# A minibinder against a calcineurin-like phosphoesterase

The surface covered by this binder is a largely hydrophobic loop, flanked by tyrosines and polar side chains, on a calcineurin-like phosphoesterase domain-containing protein from Bacillota. All structures and binding changes here are computed from predicted interfaces, not measured.

Target sequence: MIYFTSDLHLGYQKVIKNRNRSFDSVEEMNETLIANYNSRITPKDTVYLLGDLTQKLEPKEANSLLARLNGKKTLLIGNHDKYKKYDAKIFKEMCDYKYLTDKEVPIALMHYPILAWNRYQHGSMMLHGHIHSTGEYNEANREKGIRRYDVGIDANHFFPVSLDEILEFFGIN

Starting binder, 73 residues: MKKNGFEYKYKKQGGEYIITIKDEDDNKVLIMIDPKDLPEKKVLEIFDEMTKQKTFKAAVEVAEELIKKYLNQ

Structure prediction before any mutation:
Amino acid sequence: MIYFTSDLHLGYQKVIKNRNRSFDSVEEMNETLIANYNSRITPKDTVYLLGDLTQKLEPKEANSLLARLNGKKTLLIGNHDKYKKYDAKIFKEMCDYKYLTDKEVPIALMHYPILAWNRYQHGSMMLHGHIHSTGEYNEANREKGIRRYDVGIDANHFFPVSLDEILEFFGIN
Amino acid sequence: MKKNGFEYKYKKQGGEYIITIKDEDDNKVLIMIDPKDLPEKKVLEIFDEMTKQKTFKAAVEVAEELIKKYLNQ
């Protein structure tokens, strides 16, 4: 199966208050986000991580947490990822942008939102993170006929989201 | 290019026209247009109109409006 997530900000205590996450400590947050991720994603699954996975962690601790994430992982680099310090063997690939052409519709992937992406008017989807929306952004895009989706955990109840769930969200068969 | 507290970049890369705008507060947005969808002249018109705006929000809004207008199916 294919999954997406972003903006975990593992290790960053301040994100709890800044984004109104319901955790009592950074340790509880880290464990909960990793458990939620692994509850849906198996080692055989394909995962696109749309950036900002860790923040304010020493490389050893960041890599320890990231190594616990299941699946064949591609990183779309976010502005807080110290990706040059990430252990390369954790990821199948790291890149700034990716365009998938072998799915039900074409999919543009980037950490940042894109207003007009490749083949936008022909029904391609745009998946991103960064903005820490809380779900209403995704609903508003759907209501406007815009196939743009925030895969960040703040918009998805602290869980990764599957390709099938996003396709169903937009009514794509 | 910098104007009114935010940066604009236009480039051609990988067969696409790319506009990037970024403000000082880590808000960054991209526009990526296939030449098959709009000719470069229209993309440059969008870019020019964005650079006339006084705020990042206004620049994004005018870009969205013009994109919809020019790509009107």

The binder's fourth strand pairs with this loop, forming backbone hydrogen bonds from L30 and M32 to target P113, L115 and A116. Its second helix lies over target L115, A116 and Y120. Residues belong to the binder unless marked as the target's, and each variant is made from the parent sequence, the best design up to that point.

## The second helix and the rim

The variant E16->S/D37->E/V60->A/L71->R alters E16 and D37, hydrogen-bonded to target N118 and Q121, and V60 and L71, which rest on target L115 and Y120. The predicted effect on affinity is detrimental, and the starting sequence stays. No reliable pose emerges, though shrinking one hydrophobic contact and charging another plausibly weakens packing.

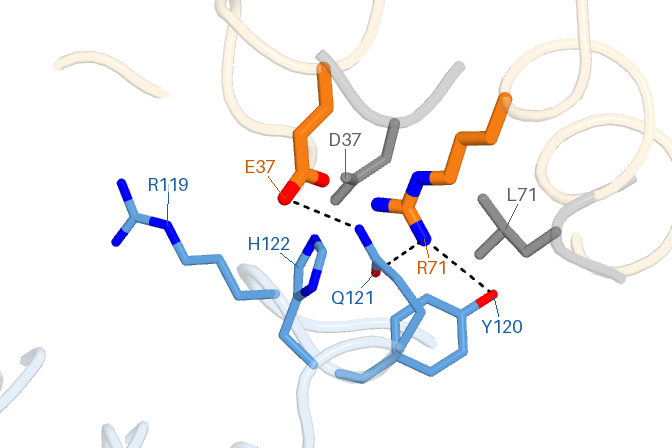
D37->E/L71->R, with old side chains gray, new ones orange, and target R119, Y120, Q121 and H122 blue. Each close-up shows one of several predicted models, with close polar atoms joined by dashes; the text goes by what most predictions agree on, which may be fewer bonds.

In N4->Y/K68->M, N4 has no lasting target contact and K68 only grazes target Y120. The pair is predicted to leave a stronger binder and is carried forward. M68 brushes target Y120, K144 and I146, while I67 gains packing against target Y120. An uncharged side chain may suit a spot beside a lysine and an isoleucine, although neither mutation is tested alone.

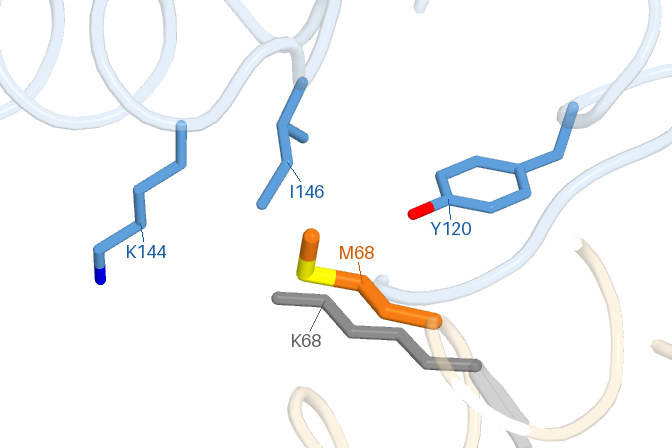
K68->M beside target Y120, K144 and I146.

Of the residues changed in K3->R/Q13->K/F47->Y/E64->D, only E64 meets the target, lying against its L115 and forming a salt bridge with its R148. After these mutations, the modelled binder holds on more tightly than the parent sequence does, and all four are kept. D64 retains the bridge but leaves target L115, while I33 settles on target A116 and M68 on target I146. The shorter acid may let the helix sit closer, but the other mutations could contribute.

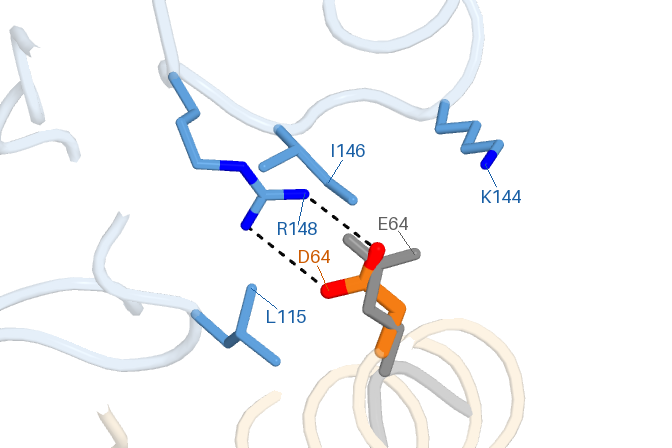
E64->D among target L115, K144, I146 and R148.

## The pairing strand and its surroundings

I21->A/K22->L changes two third-strand residues with no steady hold on the target. Versus the parent sequence, this variant is predicted to be the stronger binder, and it takes over as parent. Neither new residue engages the target, so contacts do not explain the gain.

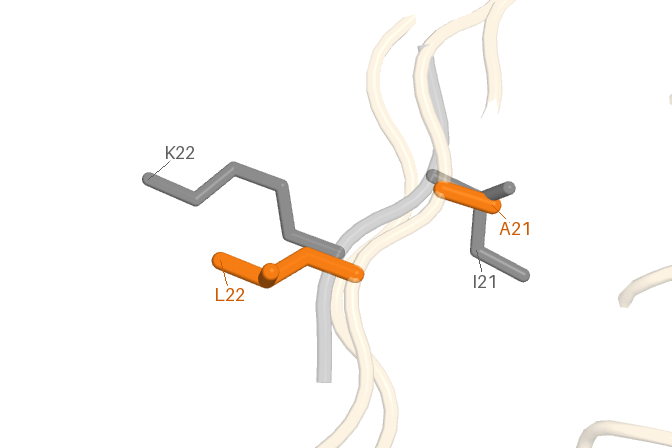
I21->A/K22->L, with no target residue near enough to draw.

D26->S/V29->T/L30->E/V60->L centres on the pairing strand. D26 hydrogen-bonds to target N79 and H130, V29 lies on target P113 and L115, L30 on target M110 and Y112, and V60 on target L115. The expected effect on affinity is severely detrimental, and the variant is dropped. It has no dependable pose. A likely cost, among several, is placing a carboxylate where leucine covers a nonpolar surface.

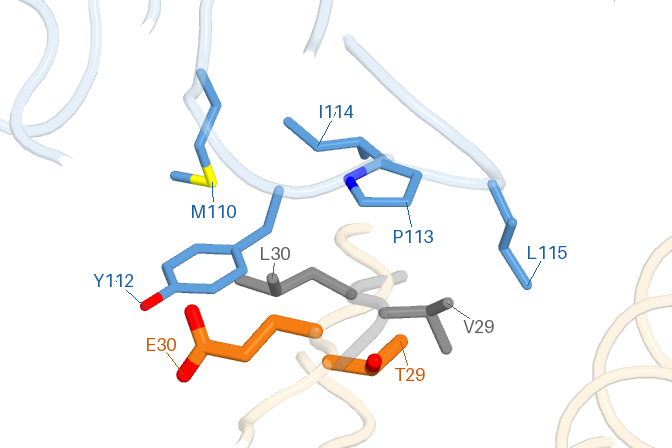
V29->T/L30->E overlaid on the parent's pose, with target M110, Y112, P113, I114 and L115.

In E45->D/D64->E/M68->K/N72->G, E45 has no target partner, D64 meets target I146 and R148, M68 leans on target K144 and I146, and N72 skims target Q121. The mutations leave a much weaker binder in the prediction and are discarded. E64 still bridges to target R148, but K68 and G72 lose touch, and I33 leaves target A116, although M32 picks up target Y97. Restoring the original residues at 64 and 68 thus coincides with losing the packing gained earlier, suggesting that at least one of D64 and M68 matters.

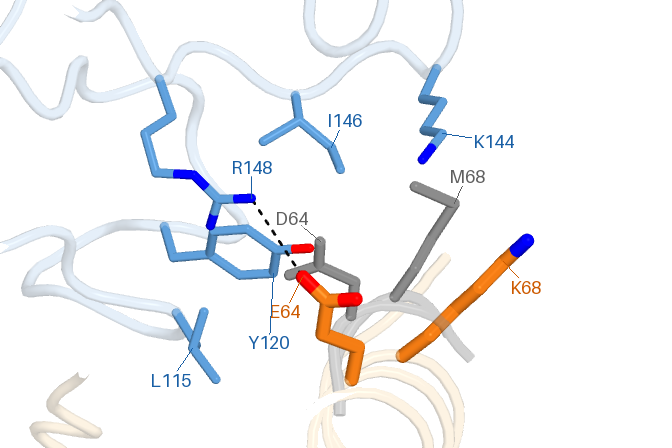
D64->E/M68->K with target L115, Y120, K144, I146 and R148.

D48->N/M50->I alters two first-helix residues that lack stable target contacts. After this change, the binder is expected to hold on far more loosely than the parent sequence, which stays. No convincing complex forms in the model, and the parent's contacts offer no explanation.

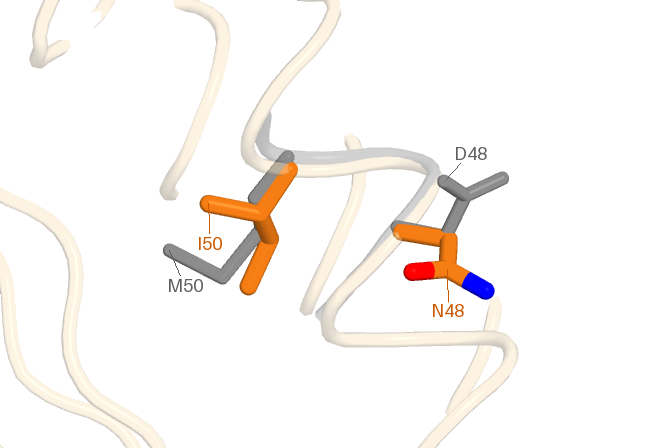
D48->N/M50->I overlaid on the parent's pose, with no target residue in range.

## Interface edges and the supporting fold

K28->A/D64->E/I67->M/L71->M replaces K28, which lies along target Y112, and three helix residues. D64 meets target I146 and R148, I67 covers target L115, A116 and Y120, and L71 also touches that tyrosine. Versus the parent sequence, this is predicted to be much the weaker binder, and it is set aside. Its pose is uncertain. Alanine cannot offer lysine's long aliphatic stem, and flexible methionines may fit less snugly than the branched residues they replace.

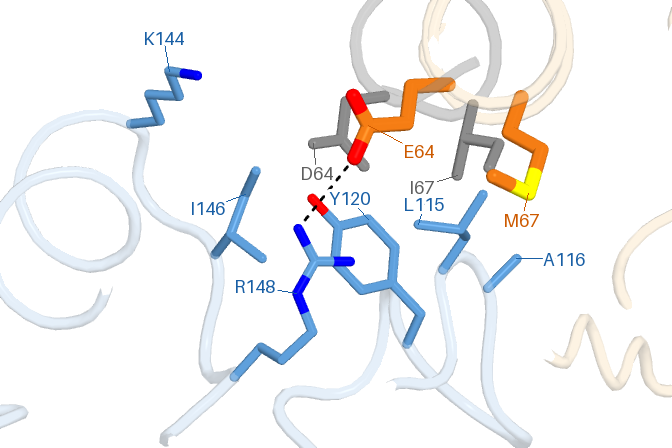
D64->E/I67->M with target L115, A116, Y120, K144, I146 and R148.

In D37->I/A63->S, D37 hydrogen-bonds to target Q121 and A63 just reaches target L115. The computed effect on affinity is strongly detrimental, so the parent sequence stands. The variant cannot be placed with confidence. Isoleucine's side chain cannot hydrogen-bond, and serine brings a hydroxyl toward a leucine; either could be responsible.

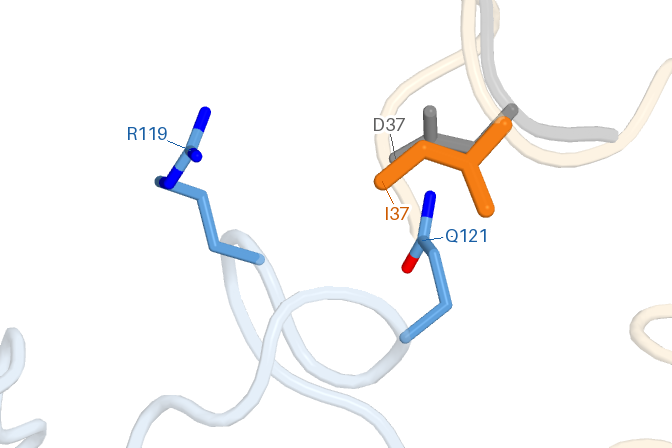
D37->I overlaid on the parent's pose, near target R119 and Q121.

F6->I/K9->E/M50->I involves no residue in steady contact with the target. It leaves a stronger predicted binder and becomes the parent sequence. The new residues also stay out of contact and M68 loses its packing on target K144, so the interface does not account for the gain. Since M50->I is tolerated here, the earlier loss probably reflects D48->N or that particular pairing.

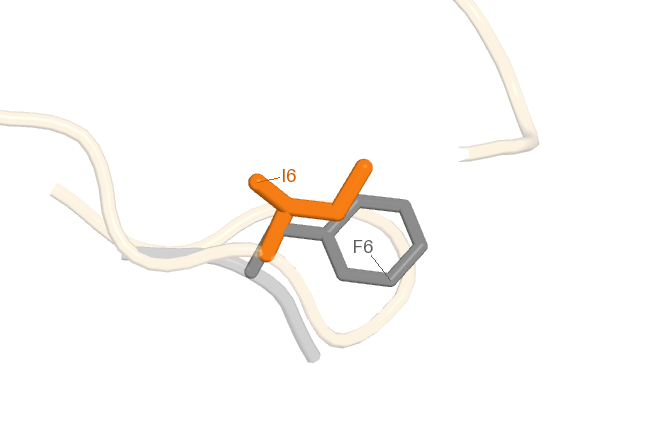
F6->I, with no target residue close enough to show.

## The hydrophobic centre and nearby loops

D26->T/L30->W/A63->L/I67->N spans strand and helix. D26 bonds to target N79 and H130, L30 covers target M110 and Y112, A63 grazes target L115, and I67 sits on target L115, A116 and Y120. After these mutations, the modelled binder holds on far more loosely than the parent sequence, and none is kept. With no trustworthy pose, the cause is an inference: tryptophan may crowd the paired backbones, and asparagine is a polar substitute at a hydrophobic contact.

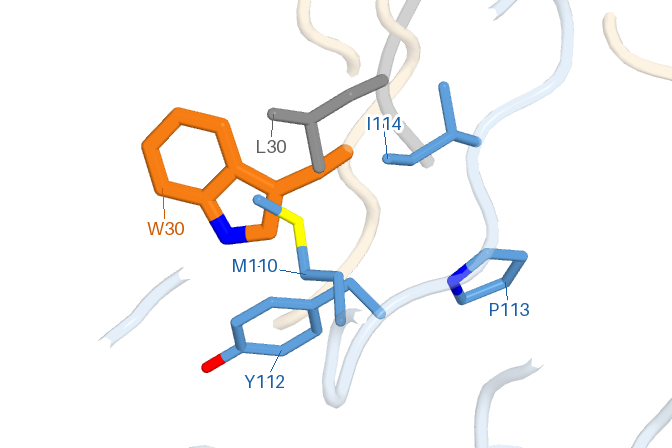
L30->W overlaid on the parent's pose, with target M110, Y112, P113 and I114.

P35->F/A59->V changes a loop proline and a second-helix alanine, neither with a regular target partner. Versus the parent sequence, the variant is expected to be far weaker and is not retained. Its placement is unresolved, and contacts give no reason, though larger side chains might disturb the binder's own fold.

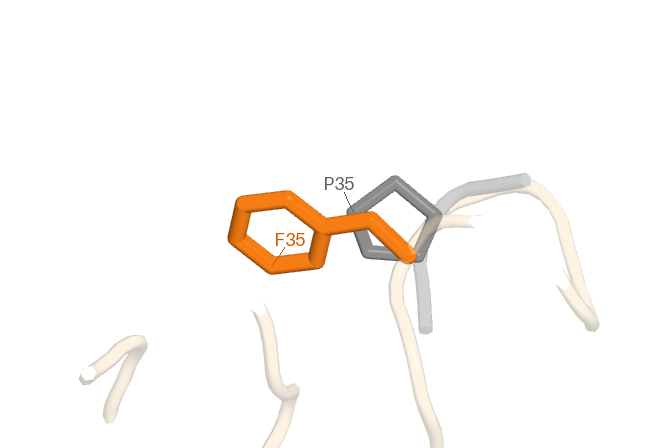
P35->F, with no target residue nearby.

In V29->L/I67->L, V29 rests on target P113 and L115, and I67 on target L115, A116 and Y120. The predicted effect on affinity is heavily detrimental, and the parent sequence remains. No reliable pose is found. Both mutations preserve hydrophobicity while removing branching at the beta carbon, which suggests that shape matters at one or both sites.

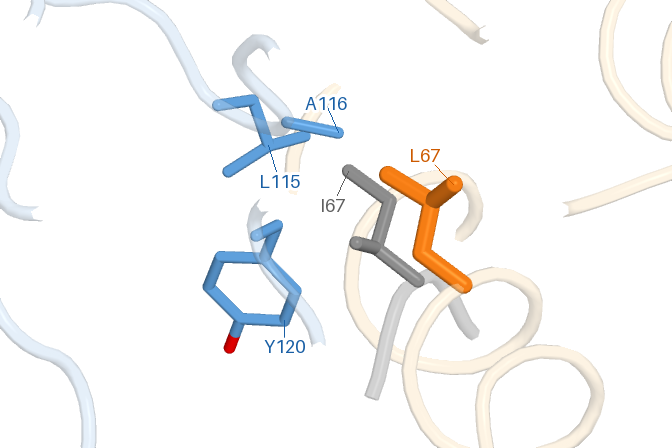
I67->L against target L115, A116 and Y120.

E45->D/K54->P alters a first-helix residue and a loop residue, both outside the interface. It leaves a binder predicted to be about equally good, and the parent sequence is unchanged. Neither replacement engages the target, and the fold seems to tolerate the pair.

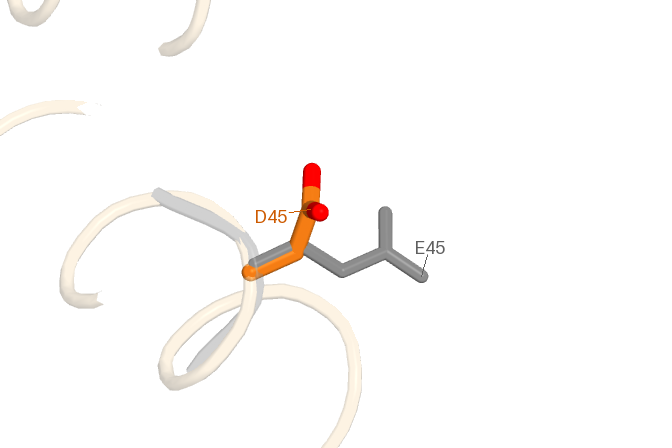
E45->D, with no target residue within drawing distance.

In M68->L/N72->H, M68 presses on target I146 and N72 lightly touches target Y120 and Q121. After these mutations, the binder is computed to hold on far more loosely than the parent sequence, which is kept. L68 still meets target I146 and H72 still brushes target Q121, so the small change in contacts does not explain so large a loss.

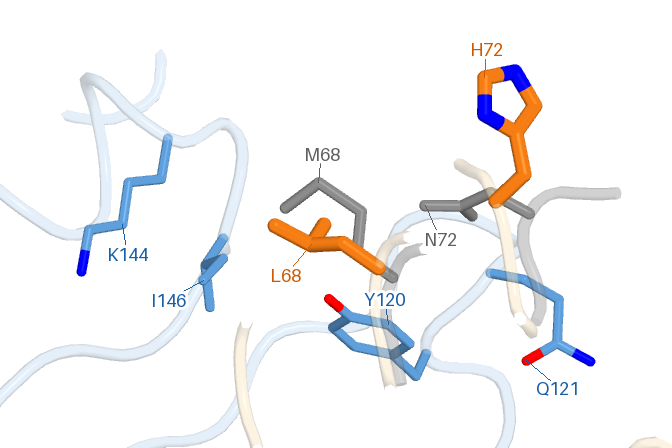
M68->L/N72->H with target Y120, Q121, K144 and I146.

## The interface as a whole

The best design carries K3->R/N4->Y/F6->I/K9->E/Q13->K/I21->A/K22->L/F47->Y/M50->I/E64->D/K68->M. It has a confidently modelled interface and is predicted to bind far better than the starting design.

Final sequence: MKRYGIEYEYKKKGGEYIITALDEDDNKVLIMIDPKDLPEKKVLEIYDEITKQKTFKAAVEVADELIMKYLNQ

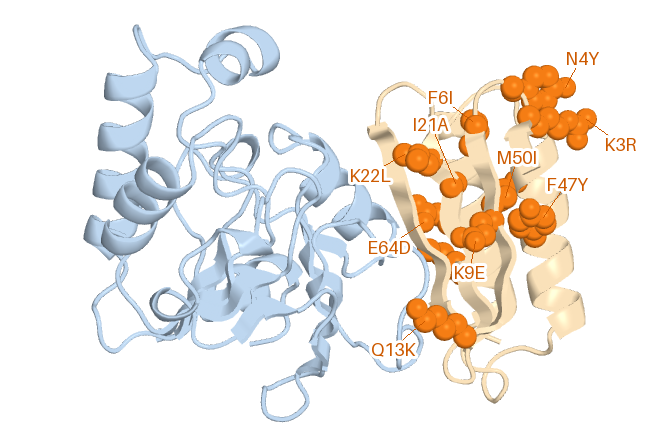
The final complex, with the target pale blue, the binder pale orange, and side chains that differ from the start as orange spheres.

The predictions favor a strand that pairs its backbone with target P113, L115 and A116 and covers that loop with hydrophobic side chains, V29 through I33. Alongside it, they favor a helix presenting aliphatic V60, I67 and L71 to target L115, A116 and Y120, a short acid at 64 for target R148, and methionine at 68 for target I146. At the edges, D26 and D37 supply hydrogen bonds to target N79 and Q121, and K28 lies along target Y112.

The predictions disfavor variants that put charged, polar or bulky residues into the hydrophobic centre, and even the conservative exchange of V29 and I67 together for leucine. Because mutations always come in groups, these preferences are inferences. Most retained mutations lie outside the interface, yet some changes there are very costly, so the predictions favor preserving the central contacts while varying the supporting fold with care.